# Substitutions in a minibinder against a Flavobacteriales GOLD domain-containing protein

The starting design was a 79-residue minibinder modelled with its first strand running antiparallel to a strand of the target, a GOLD domain-containing protein from Flavobacteriales.

Target: MKKILLFSLPILLTFSVMSCNDRFEGDEILNTEALKIDSVKIAQDTMDVLTTQTIKTYSNYTAKCEGFYGYDYLHTSEFERKVISYKFKTTASCGDLVTKSSQINFNPQKTGTYLFKFYNGQDSAGQNIYIQKNIVVQ

Starting binder: DNKYQRDIIVQVQDDGDVVDVNVRVDKNGKITAWLTPSNGQKAEIKKVEVERKGDDTYVTVYFKWKGKDWKLVVKIEDN

Binder Q5, D7 and I9 made backbone hydrogen bonds with target H75, Y73 and Y71, respectively, and binder R6 formed a salt bridge with target D72. Binder Y4, V10 and Q11 extended the contact at either end. Separately, V73 and K75 in the binder's sixth strand met the target's hydrophobic N-terminal segment.

Nothing was tested in the lab, so all structures and binding effects here are model predictions. Each round made a substitution in the parent, meaning the best design up to that point.

## Round 1: K71E

Binder K71, in the sixth strand, grazed target L13 and T14. Reversing its charge left predicted binding unchanged. The binder repositioned and E71 brushed target P10 and I11, so this position probably contributed little with either charge. K71 was kept.

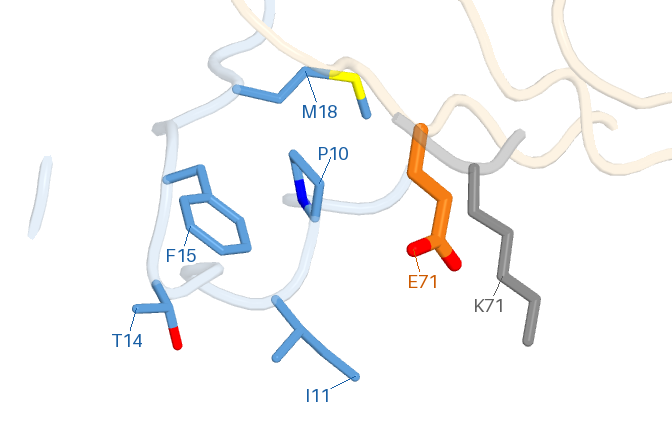
K71E near target P10, I11, T14, F15 and M18, with the old side chain gray, the new one orange and target residues blue. Each close-up shows one of several predicted models, with close polar atoms joined by dashes; the text follows the consensus of the predictions, so the two can differ.

## Round 2: D69S

In the same strand, binder D69 lightly contacted target F15 and S16. Serine was predicted to be neutral and was not adopted. In an altered pose it only skimmed target S19, again suggesting a peripheral position.

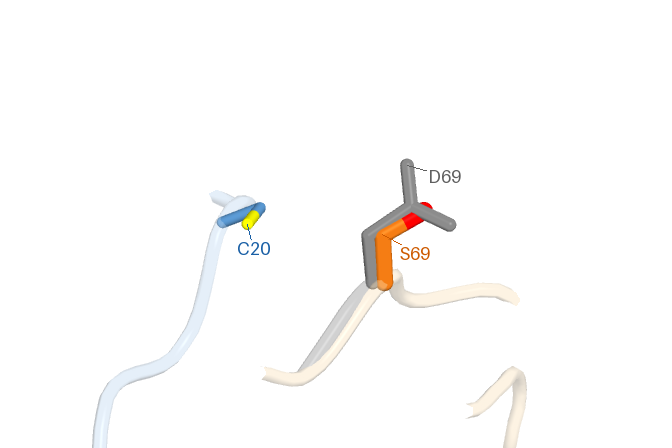
D69S near target C20, with the old binder overlaid on the new pose.

## Round 3: R6Q

Binder R6, in the first strand, paired with target D72 and lay against L74. With glutamine, predicted affinity fell sharply, and the variant was dropped. The model could no longer place the binder reliably. Glutamine is shorter and uncharged, so losing the salt bridge is a plausible cause.

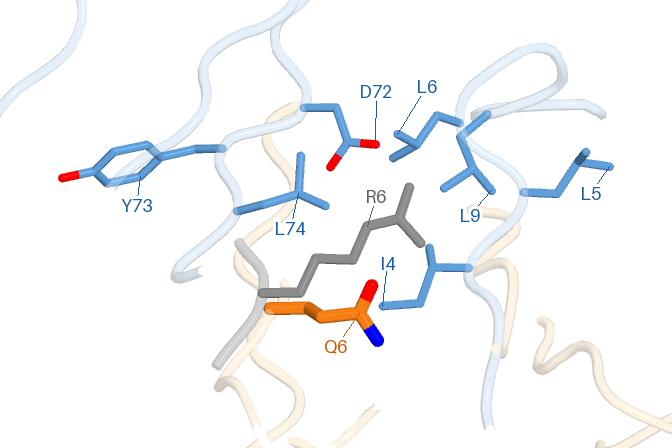
R6Q overlaid on the earlier pose, with target residues including D72, Y73 and L74.

## Round 4: I9L

Binder I9 hydrogen-bonded to target Y71 through its backbone and rested against Y73 and I104. Leucine scored below the parent, so isoleucine stayed. No dependable pose emerged. Since the two are isomers, shape probably mattered: isoleucine branches at the beta carbon, which suits a strand and may fit this hydrophobic patch better.

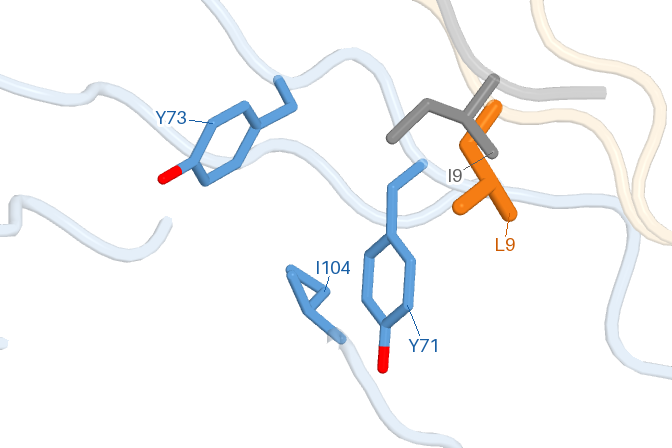
I9L beside target Y71, Y73 and I104.

## Round 5: Q13W

Binder Q13, further along the first strand, made glancing contact with target S19, N21 and D22. Tryptophan scored level with the parent and was set aside. The binder moved, and the large ring merely brushed target N21, apparently finding no pocket to fill.

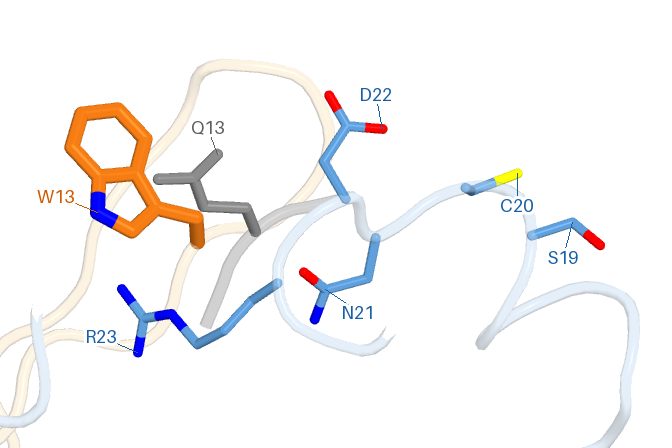
Q13W beside target S19, C20, N21, D22 and R23.

## Round 6: Q13K

The same glutamine, at the fringe of target S19, N21 and D22, was next replaced by lysine. Predicted binding improved, and Q13K became the parent. In the new pose K13 had no persistent partner, while binder D14 came close to target D22, a like-charge pairing. These contacts do not explain the gain.

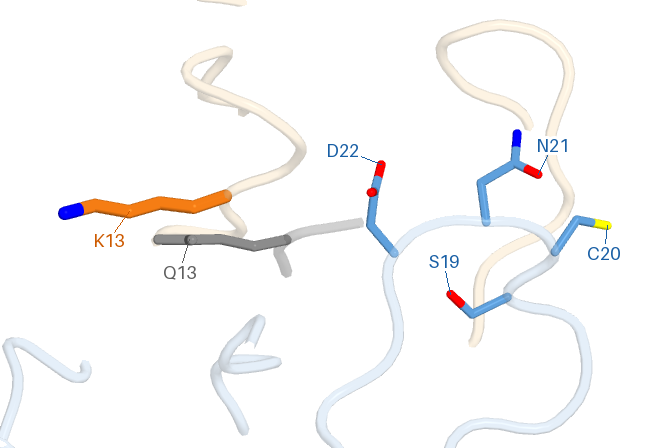
Q13K beside target S19, C20, N21 and D22.

## Round 7: D20N

Binder D20, in the second strand, had no lasting contact with the target. Asparagine was predicted to be deleterious and was discarded. N20 made no lasting contact either, and the binder resettled with its D14 away from target D22. Easing that repulsion would ordinarily help, so the cause of the loss is unclear.

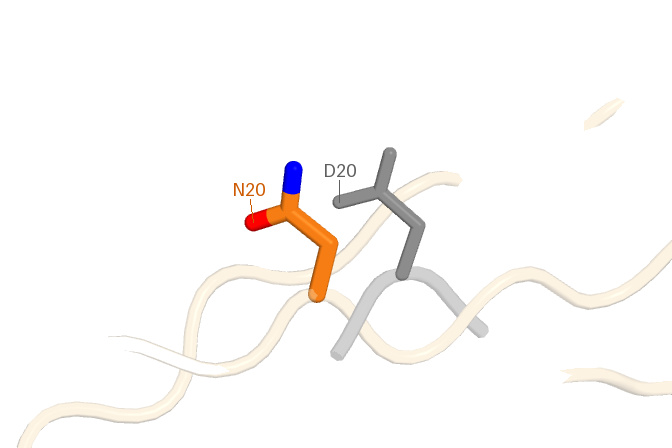
D20N, with no target residue close enough to be drawn.

## Round 8: D7W

Binder D7 lay against target Y73, bonded to its backbone, and also hydrogen-bonded to H75. Tryptophan scored far below the parent and was rejected. The binder's placement became uncertain. A bulky ring probably crowded the paired strands, besides removing the carboxylate that could engage H75.

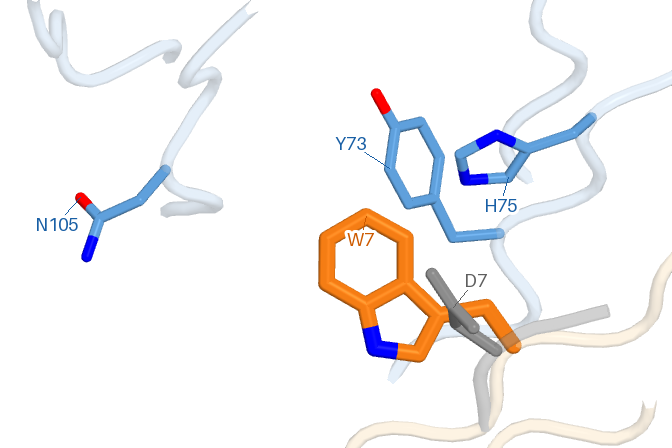
D7W overlaid on the earlier pose, with target Y73, H75 and N105.

## Round 9: I8R

Binder I8, in the first strand, only grazed target Y71 and D72. Predicted affinity rose with arginine, making I8R/Q13K the parent. R8 lay against target D72 and formed a salt bridge with it, likely a better match for an acidic neighbor than a hydrocarbon side chain. As the pose adjusted, binder I9 lost contact with target Y73, and binder D14 moved away from target D22.

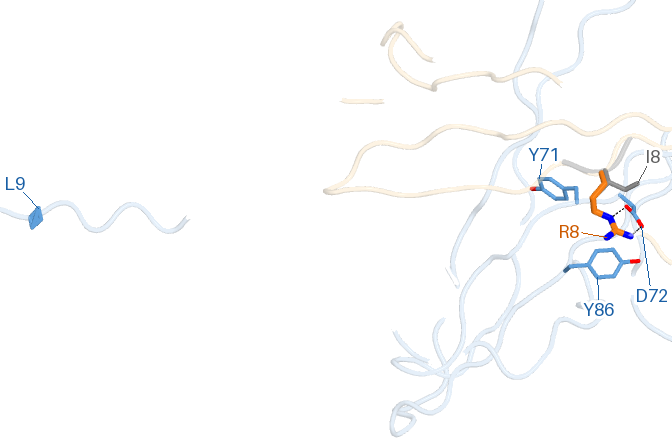
I8R with target L9, Y71, D72 and Y86.

## Round 10: Q5D

Binder Q5, in the loop before the first strand, sat against target H75 and hydrogen-bonded to it, both backbone to backbone and through a side chain. Aspartate left predicted binding unchanged, and Q5 was retained. D5 kept the backbone bond and packing but lost the side-chain bond, and binder R6 eased off target D72. New contacts may have compensated: binder Y4 reached target L74, and binder R24 hydrogen-bonded to H75.

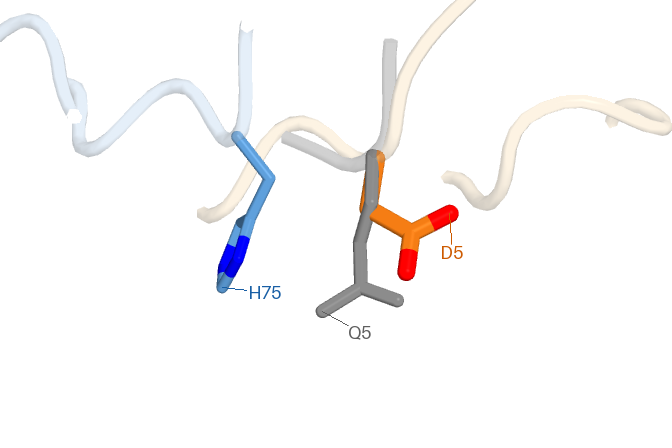
Q5D beside target H75.

## Round 11: I9Y

In this parent, binder I9 bonded to the backbone of target Y71 and touched I104. Tyrosine was predicted to be strongly deleterious and was not kept. Y9 preserved the bond and contacted target Y71, Y73 and I104, but the binder was displaced. Its R6 and R8 no longer lay snugly against target D72, and its Q11 lost a backbone bond to target Y69. The ring seems to have gained local contact at the expense of the wider strand pairing.

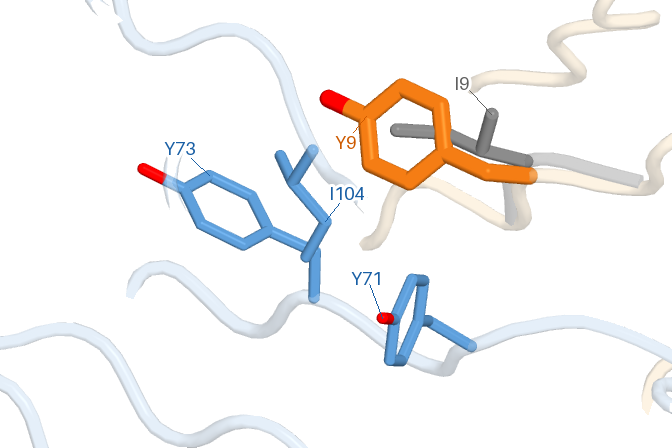
I9Y with target Y71, Y73 and I104, the old binder overlaid on the new pose.

## Round 12: V18Y

Binder V18, in the second strand, had no consistent target partner. Tyrosine scored above the parent, and I8R/Q13K/V18Y was carried forward. Y18 hydrogen-bonded to target Q103, although binder R8 packed less closely against target D72. The longer side chain probably helped by spanning a gap that valine could not.

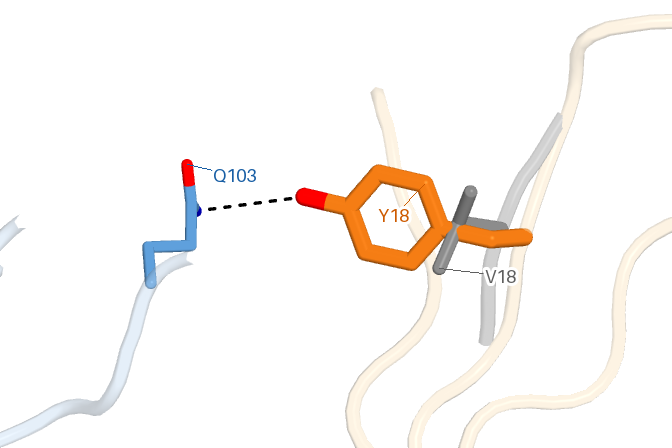
V18Y near target Q103, with the old binder overlaid on the new pose.

## Round 13: Q11A

Binder Q11 leaned on target F68 and made a backbone hydrogen bond with Y69. Alanine greatly reduced predicted binding, so glutamine stayed. The pose changed, yet A11 retained both interactions, leaving the size of the loss unexplained. A methyl group may simply cover too little of the F68 ring.

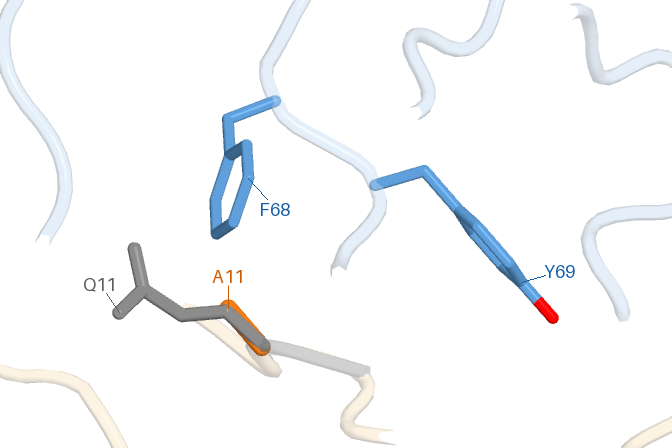
Q11A with target F68 and Y69, the old binder overlaid on the new pose.

## Round 14: K13V

By now binder K13 lightly brushed target F68. Valine was predicted to be neutral, and the parent stood. V13 skimmed target R23, and binder Y4 gained contact with target L74. At least in this background, position 13 did not appear to need a positive charge.

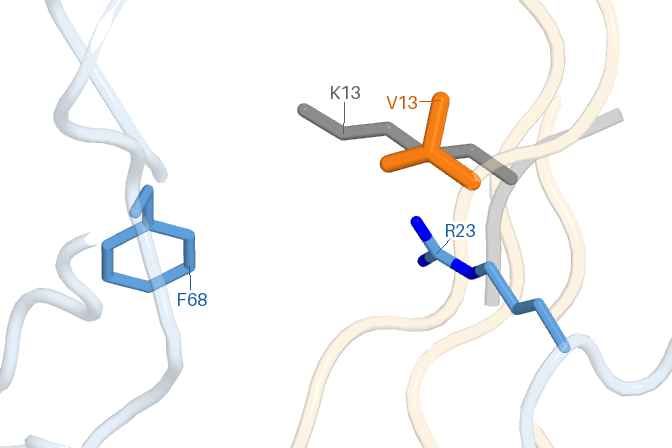
K13V near target R23 and F68.

## Round 15: Y18R

Binder Y18 was hydrogen-bonded to target Q103. Arginine scored about the same as the parent, which kept its tyrosine. In a shifted pose, R18 rested against Q103 without the hydrogen bond, and binder R8 regained close packing with target D72. Reaching Q103 may therefore matter more than the particular bond.

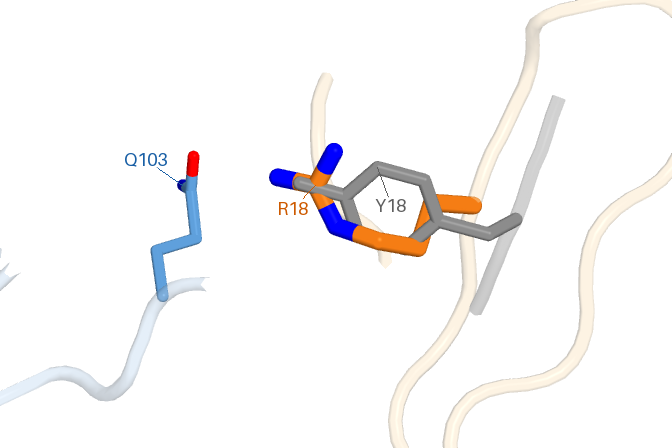
Y18R beside target Q103.

## Round 16: I9Y

Tyrosine was tried again at binder I9, which now lay against target Y71 and I104 and still made its backbone bond to Y71. Predicted affinity fell steeply, and I9 remained. This time the model found no reliable placement. Together with the leucine result, this suggests a site sensitive to both size and branching.

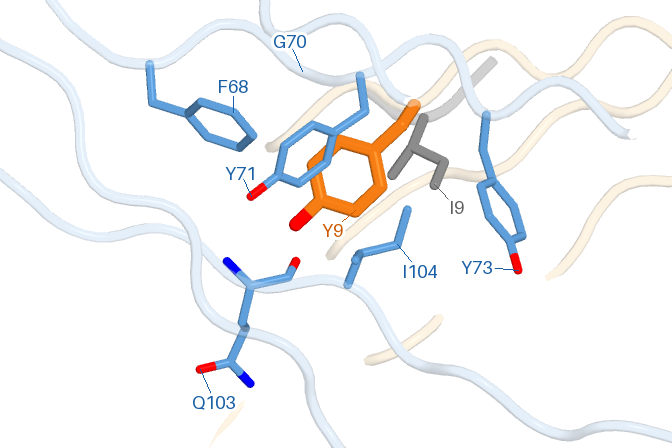
I9Y overlaid on the earlier pose, with target residues including Y71, Y73 and I104.

## The best design

I8R/Q13K/V18Y was the best design overall. It scored far above the start, and its interface was predicted with confidence.

Final binder: DNKYQRDRIVQVKDDGDYVDVNVRVDKNGKITAWLTPSNGQKAEIKKVEVERKGDDTYVTVYFKWKGKDWKLVVKIEDN

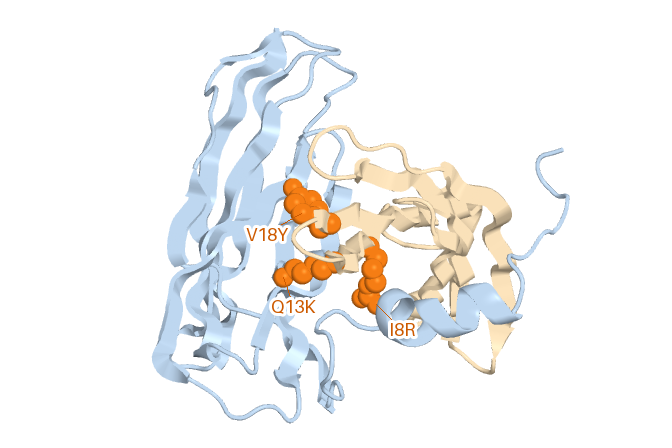
The final complex, with the target pale blue, the binder pale orange and the side chains changed by I8R/Q13K/V18Y as orange spheres.

## What this target wants from a binder

The predictions favored a binder that pairs with the target strand spanning F68 to T76. Backbone hydrogen bonds from binder positions 5, 7, 9 and 11 to target H75, Y73, Y71 and Y69 carried the interface. Binder Y4 and V10 added packing against target H75/T76 and Y69, respectively, though neither was varied.

Near target D72, arginine was preferred at binder positions 6 and 8. In the final model R8 held the salt bridge while R6 lay against target L74. Position 7 favored the small, polar aspartate beside target H75, and position 9 favored beta-branched isoleucine against target Y71 and I104. Position 11 did much better with glutamine than alanine at target F68, while position 18 suited a long side chain, tyrosine or arginine, that reached target Q103.

The predictions argued against large aromatics at binder positions 7 and 9, leucine at 9, glutamine at 6 and trimming 11 to alanine. They also favored keeping D20, despite its lack of target contact. Positions 5, 69 and 71 tolerated the substitutions tried, and at position 13 lysine beat glutamine but could later be exchanged for valine with no predicted cost.